# Shaping a nanobody against a LytTR family regulator

The surface this nanobody covered was a patch of strands and neighbouring helices, where small hydrophobic side chains sat among charged ones. It belongs to a LytTR family transcriptional regulator from Cytophagales, and the sequence here may be just one domain of that protein.

Target: MSTASTASSARANAEELQNLRLYQREVGQQSFPVANLVFLQSETNYTWLYWQDGKRMLMPRTLKFYEPKLPKQHFFRLHRNCVVNARYIVAIEREQGGIFVVLTTGERLAISRRRWTAVKQFIHQYKLSMAN

Starting nanobody: QVQLVESGGGLVQAGGSLRLSCAASGLTSSLRAMGWFRQAPGKEREFVAAIFAGDYIYYADSVKGRFTISRDNSKNTQYLQMNSLKPEDTAVYYCAADTGIVDRDSDDWDYWGQGTQVTVSS

Here is the predicted structure of the unmutated complex.
């Protein structure tokens, strides 16, 4: 791969190189590519971060702390306890038991009927923004 | 600029089987979902089954266990194997596809075939 091709690819992938710096007690501070973050789920005063490789991390910060650090083009608040990376959404299921966002990782994230209109609007706009 | 052509419909007795095909052509690499809807006389168009990105497959409750959706990527063709057919399965079956994230609402799907009739007699 030529230097010119590598430089052009690096510029095109600038958003994919955005990192989230995370501190873990046993490891210290590390940087993780935001593109690999699949969804975040609040649990009391903590937040679970779910990654594309199937691993999860429990962080001692609220979802409200993380949400502004994430690119709004790709991340959407499904409800008060969950933020999802739309890159990983494969389908929507609407069943008697509720409405679910289905992820590439196999996770099914519930959304309320009240939130459905907002989620549908986001998904439609995401489709339009990613047409190129 | 995706075109969908269904085939395989026909008349079959209850308990019988049919296999529908949907051939896609055009800019098919951008498709993220491809599947089937059906519309019976006097009823709204309803979701049947689809394959979504990541090989996620979803079936309507009314067809689970009887219908199987599959695909042959080398031919850009999707199949719906319909077993244990019932008179209530009688409908025009439409192949549908989309480039984005969709649900079971037919209004969300951009590309449609012209339909193939399936008639199940008792």
């Amino acid at each position: 791969m030529s230097t010119a091709s590598t430089a052009s690819s690096a510029r095109a992938n600038a958003e994919e190189l955005q990192n989230l710096r995370l501190y873990q007690r046993e490891v210290g501070q590390q940087s993780f590519p935001v593109a690999n973050l699949v969804f975040l789920q609040s649990e009391t005063n903590y937040t679970w971060l779910y990654w594309q490789d199937g691993k999860r991390m429990l962080m001692p910060r609220t979802l409200k702390f993380y949400e502004p650090k994430l690119p709004k083009q790709h991340f959407f608040r499904l409800h008060r306890n969950c933020v999802v990376n739309a890159r990983y959404i494969v389908a929507i299921e609407r069943e008697q038991g509720g409405i679910f966002v289905v992820l590439t990782t196999g996770e099914r994230l519930a959304i309320s009927r009240r939130r459905w209109t907002a989620v549908k609007q986001f998904i439609h706009q995401y489709k339009l923004s990613m047409a190129n | 600029q995706v075109q969908l052509v269904e085939s395989g419909g026909g008349l079959v007795q209850a308990g019988g089987s049919l296999r529908l095909s949907c051939a896609a052509s055009g800019l098919t690499s951008s498709l993220r979902a491809m599947g089937w809807f059906r519309q019976a006389p006097g009823k709204e168009r309803e979701f049947v089954a689809a394959i979504f990105a990541g090989d996620y497959i979803y079936y309507a409750d009314s067809v689970k266990g009887r219908f199987t959706i599959s695909r042959d990527n080398s031919k850009n063709t999707q199949y719906l194997q319909m077993n244990s057919l019932k008179p209530e399965d009688t409908a025009v079956y439409y192949c549908a596809a989309d480039t984005g994230i969709v649900d079971r609402d037919s209004d969300d799907w951009d590309y449609w075939g012209q339909g193939t009739q399936v008639t199940v007699s008792s």

Residues are numbered sequentially along each chain, not by an antibody scheme. Every structure and outcome here was computed, and none came from an assay.

At the start, the nanobody's CDR2 lay against target V90, A91, E93 and V102. Its CDR3 made a backbone hydrogen bond with target I92 and salt bridges with R94, K120 and K127, while R32 in CDR1 reached the backbone of target I89. Each trial was made on, and compared with, the best design so far, called the working design.

## 1. Y56->R + D108->T

Nanobody Y56 packed against target V90, A91, E93 and V102 and hydrogen-bonded to E93, while D108 formed a salt bridge with target K120. The pair of substitutions was predicted to be detrimental to binding. The variant had no reliable pose, and the loss could not be assigned to either change from this trial alone.

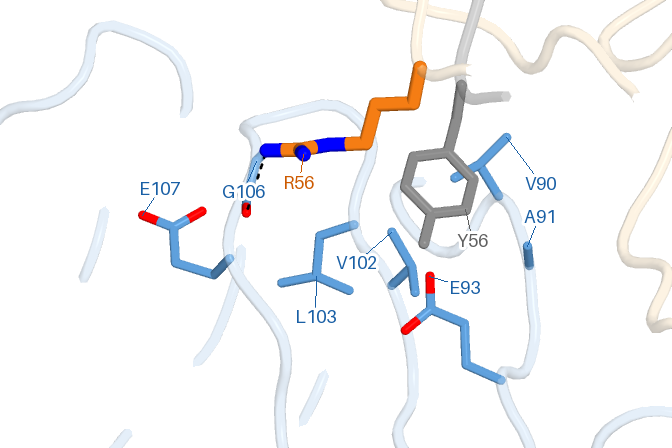
Y56->R near target V90, A91, E93 and V102, with the old side chain gray, the new one orange and target residues blue. The close-ups each come from a single predicted structure, whose polar contacts are dashed; the text follows the consensus of the predictions, so the two can differ.

## 2. D108->T

This trial changed only the CDR3 aspartate that paired with target K120. Predicted engagement of the target waned. The variant's placement was uncertain, but threonine is uncharged, so losing the attraction to the lysine was a plausible cause.

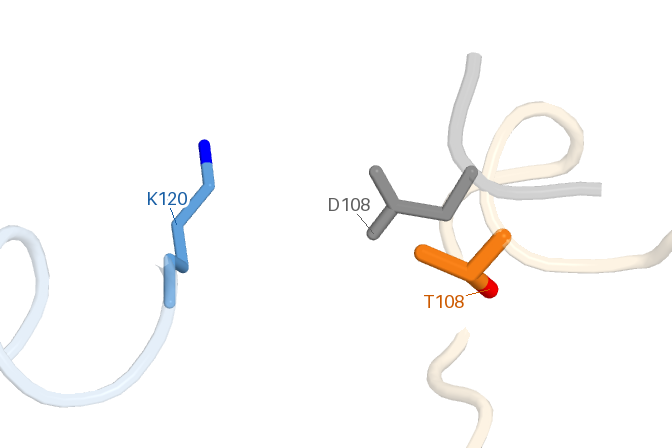
D108->T beside target K120.

## 3. Y56->R

Here only the CDR2 tyrosine lying over target V90, A91, E93 and V102 was replaced. The variant was expected to bind less avidly than the working design, and no dependable pose emerged. Arginine might have paired with E93, but a flexible, charged side chain was probably a poor cover for this largely hydrophobic patch.

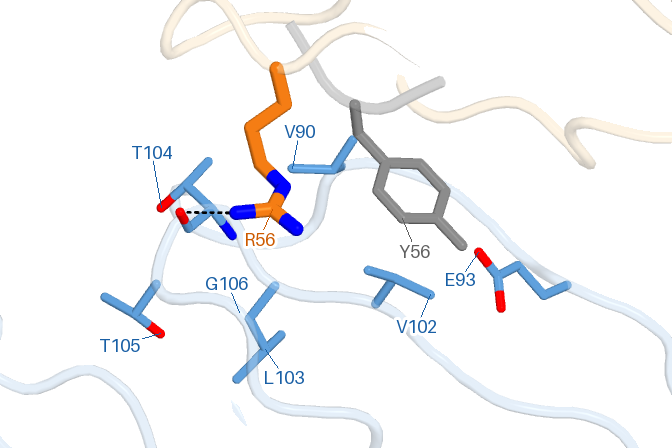
Y56->R near target V90, E93, V102 and T104.

## 4. F52->L

Nanobody F52, in CDR2, rested on target A91. With leucine there, predicted affinity was lost. The binding geometry was unresolved, though a smaller, branched side chain may have covered the alanine less well than a flat ring.

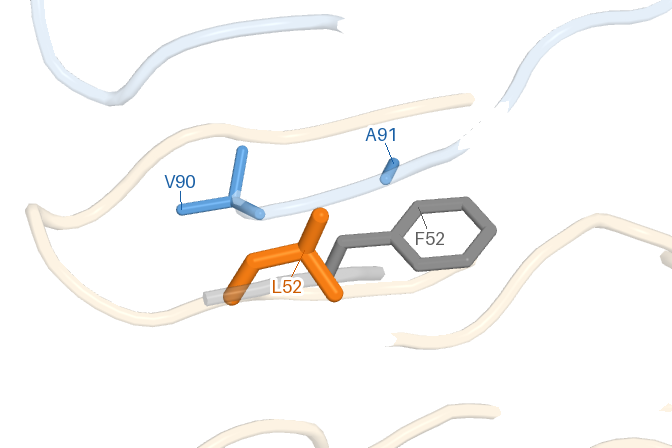
F52->L beside target V90 and A91.

## 5. Y56->F

This substitution kept the ring that packed on the target strands and removed the hydroxyl that bonded to target E93. It was predicted to harm binding and gave no trustworthy pose. Phenylalanine presumably gave up a polar contact without offering any extra surface in return.

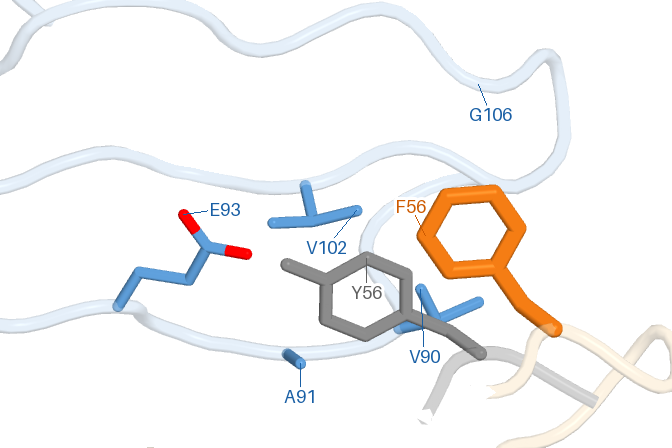
Y56->F near target V90, A91, E93 and V102.

## 6. T99->E

Nanobody T99, in CDR3, only grazed target K127. Modelled engagement weakened with glutamate, and the variant could not be placed reliably. The lysine already paired with nanobody D98 and D110, so another acid may have crowded like charges together.

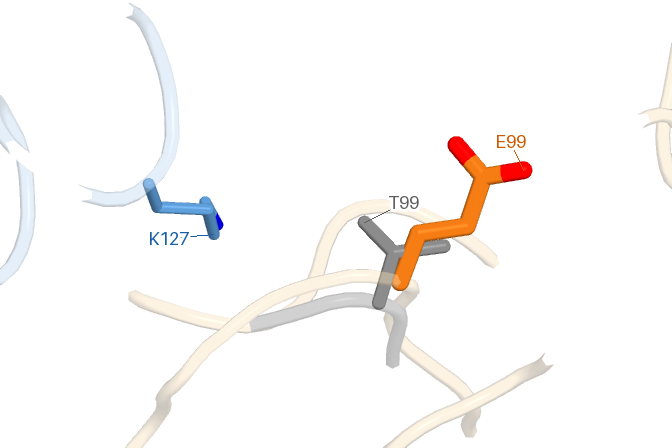
T99->E beside target K127.

## 7. A53->D + D98->E

Nanobody A53 packed on target V90, and D98 formed a salt bridge with target K127. The variant was predicted to bind less tightly than the working design, with its pose left in doubt. A charge beside the valine or an overlong acid at the lysine could have been responsible, but the two were not separated.

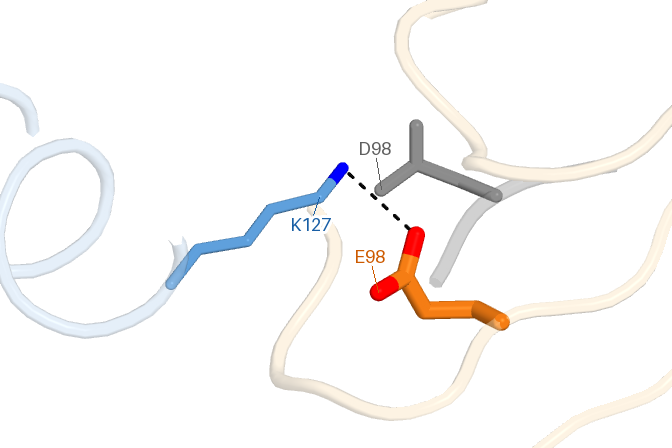
D98->E beside target K127.

## 8. V102->I

Nanobody V102 held target I92 through a backbone-to-backbone hydrogen bond. The substitution cost predicted affinity, and no clear pose was found. The contacts did not explain this, since isoleucine offers the same backbone groups.

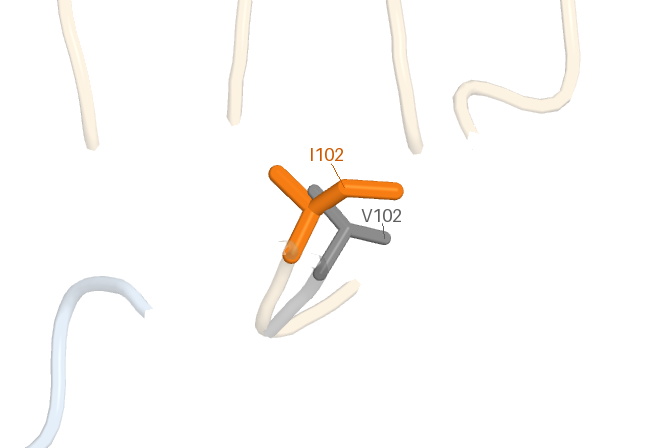
V102->I, with no target residue close enough to be drawn.

## 9. I101->W

Nanobody I101 nestled among target I89, A91, I92 and I123, between strand and helix. Tryptophan was predicted to be strongly detrimental. No convincing pose remained, and the likeliest reading was that the bulky indole did not fit a hollow that suited isoleucine.

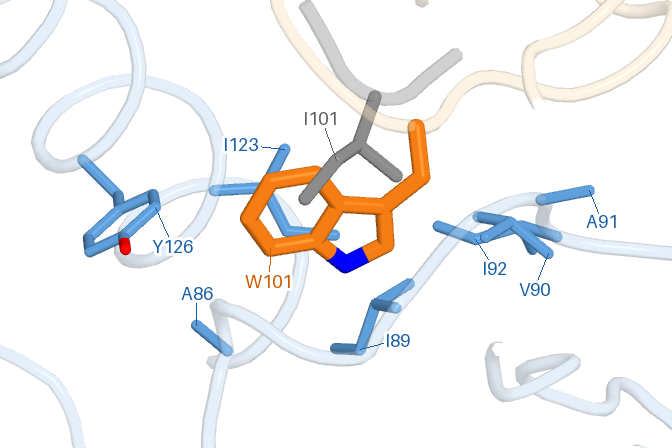
I101->W among target I89, A91, I92, I123 and Y126.

## 10. Y58->F

Nanobody Y58, in CDR2, packed on target E93 and hydrogen-bonded to target E95. The variant's computed grip on the target loosened. Its pose was uncertain, but the missing hydroxyl suggested that this acidic stretch preferred a hydrogen-bond donor. The starting nanobody was still the working design.

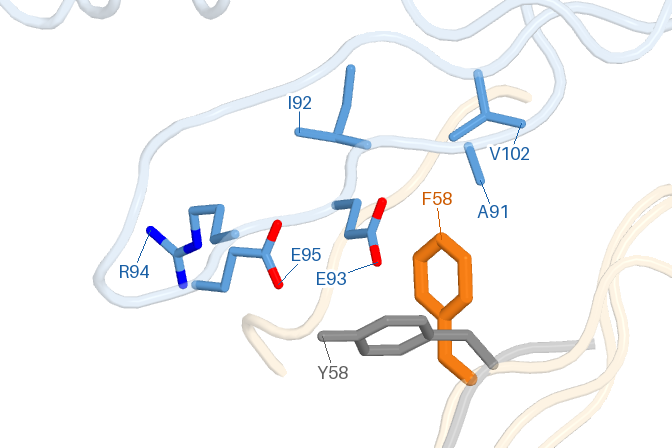
Y58->F near target E93 and E95.

## 11. Y56->W + D103->E

Nanobody Y56 covered target V90, A91, E93 and V102 and bonded to E93, while D103 packed on target I92 and R94 and formed a salt bridge with R94. The variant was expected to bind more avidly, and it became the working design.

W56 packed on target V90 and T104, and E103 kept the aspartate's contacts. Elsewhere, nanobody I101 reached target Y126, and nanobody R104 traded its hydrogen bond to the backbone of R94 for a backbone bond with I92 and packing on E93. Y58 stopped packing on E93, and the salt bridge from D108 to K120 disappeared, so that bridge was dispensable in this arrangement. The broader ring and longer acid may have let the loops settle differently, but neither could take the credit alone.

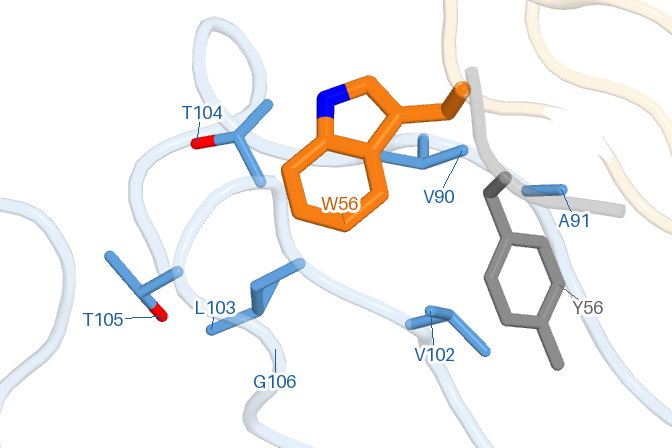
Y56->W near target V90, V102, T104 and G106.

## 12. D98->G + D110->T

Both of these CDR3 aspartates formed salt bridges with target K127. Replacing them brought a large loss of predicted affinity and left no credible pose. The lysine probably needed an acidic partner, although glycine could also have loosened the loop.

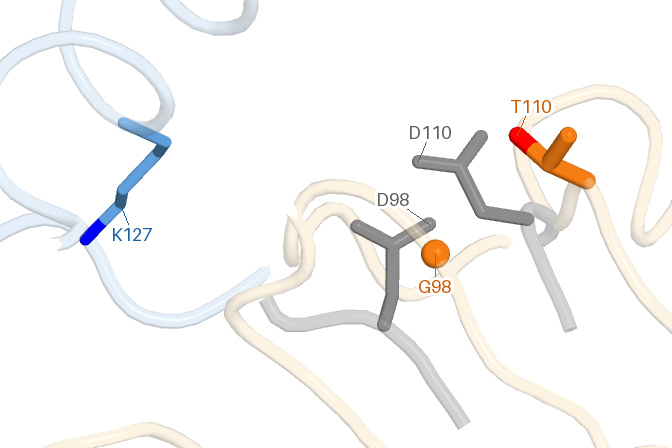
D98->G + D110->T beside target K127.

## 13. F52->Y + E103->D

Nanobody F52 now packed on target V90 and A91, while E103 lay against target I92 and R94 and paired with the arginine. The combination was predicted to be very damaging to binding, and the variant's position was unresolved. A hydroxyl may have been unwelcome on the hydrophobic patch, or the shorter acid may no longer have suited the rearranged interface. The trial could not distinguish these.

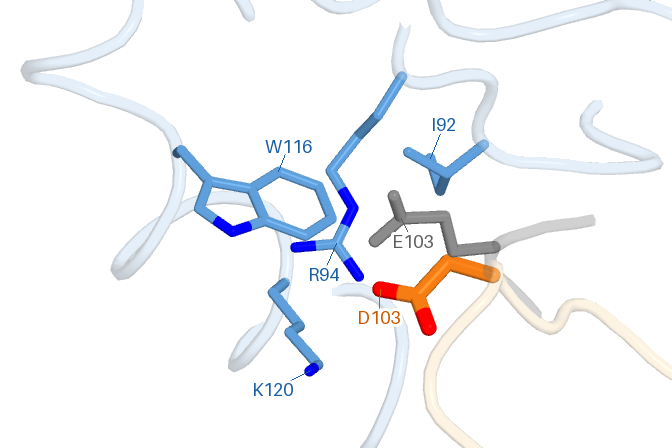
E103->D near target I92, R94, W116 and K120.

## 14. R104->Y

Nanobody R104 made a backbone hydrogen bond with target I92, packed on target E93 and formed a salt bridge with it. Predicted engagement intensified, and Y104 was carried into the working design.

The tyrosine kept the backbone bond and the packing, but not the salt bridge. Nanobody Y58 regained its packing on E93 and hydrogen-bonded to it, while I101 lost touch with target A91. A ring may have served as well as arginine for packing while freeing the glutamate to pair with Y58.

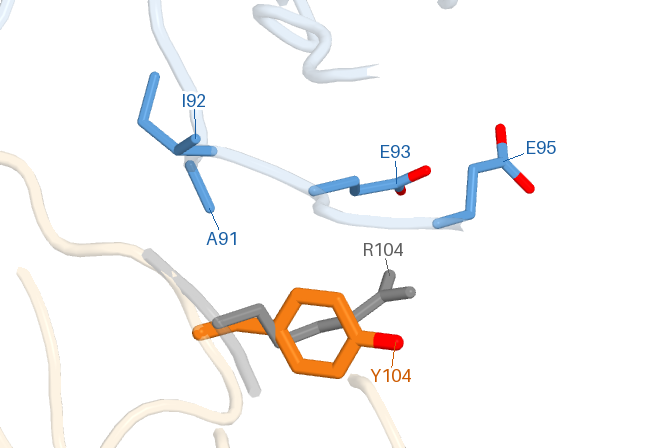
R104->Y near target A91, I92, E93 and E95.

## 15. S29->F + G100->A

Nanobody S29, in CDR1, brushed target M130 and A131, and G100, in CDR3, was only just in contact with target K127. The variant was expected to bind far less avidly than the working design and had no settled pose. Such light contacts did not account for the drop. The loop might have needed glycine's flexibility, or phenylalanine might have clashed.

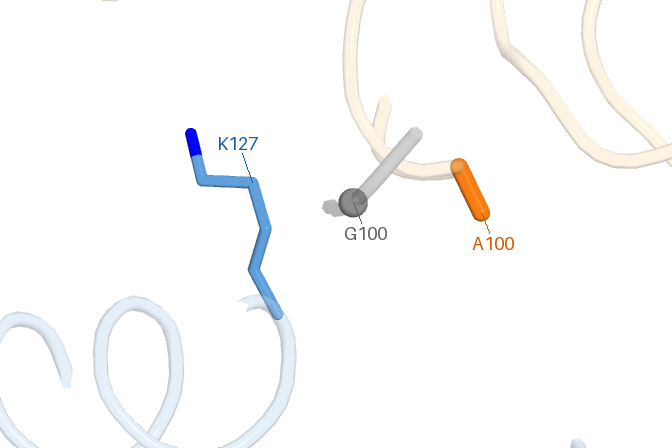
G100->A near target K127, with the variant laid onto the earlier design's pose.

## 16. A53->L

By this point nanobody A53, in CDR2, had no consistent contact with the target. With leucine, predicted affinity was gained, and the substitution was kept. L53 packed on target T104, and W56 added a hydrogen bond to that residue's backbone. The longer side chain probably filled a gap and steadied the nearby tryptophan.

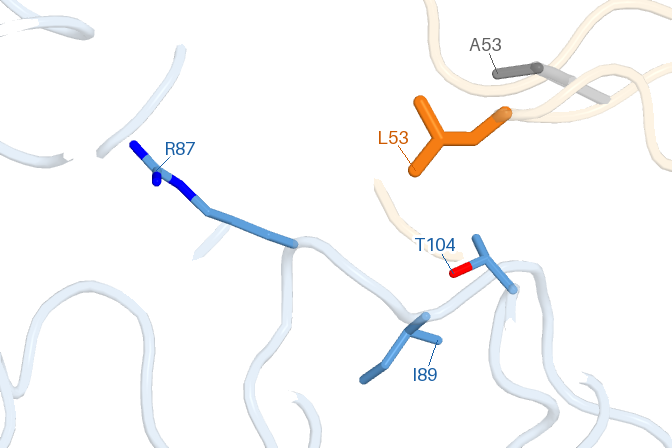
A53->L near target R87, I89 and T104.

## The final design

The best design overall carried A53->L + Y56->W + D103->E + R104->Y. It was predicted to bind far better than the start, though its modelled interface was only moderately certain.

Final nanobody: QVQLVESGGGLVQAGGSLRLSCAASGLTSSLRAMGWFRQAPGKEREFVAAIFLGDWIYYADSVKGRFTISRDNSKNTQYLQMNSLKPEDTAVYYCAADTGIVEYDSDDWDYWGQGTQVTVSS

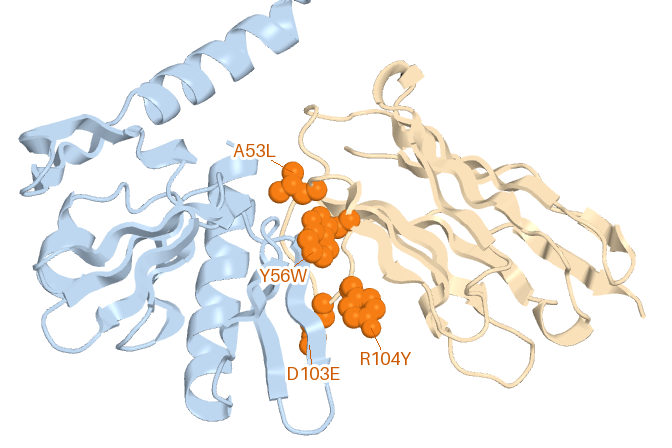
The final complex, with the target pale blue, the nanobody pale orange and side chains that differ from the start as orange spheres.

## What this target wants

The predictions favored hydrophobic cover from CDR2: nanobody F52 on target V90 and A91, L53 on T104, and W56 across V90, T104 and G106. Target E93 was well served by tyrosines at nanobody positions 58 and 104, with Y58 supplying a hydrogen bond.

In CDR3, they favored a compact hydrophobic I101 against target I89, I92 and I123, with the backbones of positions 102 and 104 bonded to I92. The target's basic residues called for acids: E103 for R94, where it also packed on I92 and W116, and D98 and D110 for K127. In CDR1, R32 bonded to the backbone of target A86 and I89, though it was never varied.

The predictions argued against a bulky ring at nanobody position 101, arginine or phenylalanine at 56, leucine at 52, isoleucine at 102 and removing the hydroxyl at 58. Threonine at 108 also fared worse while the K120 bridge was present. Around target K127, they favored keeping the existing aspartates without adding an acid at 99.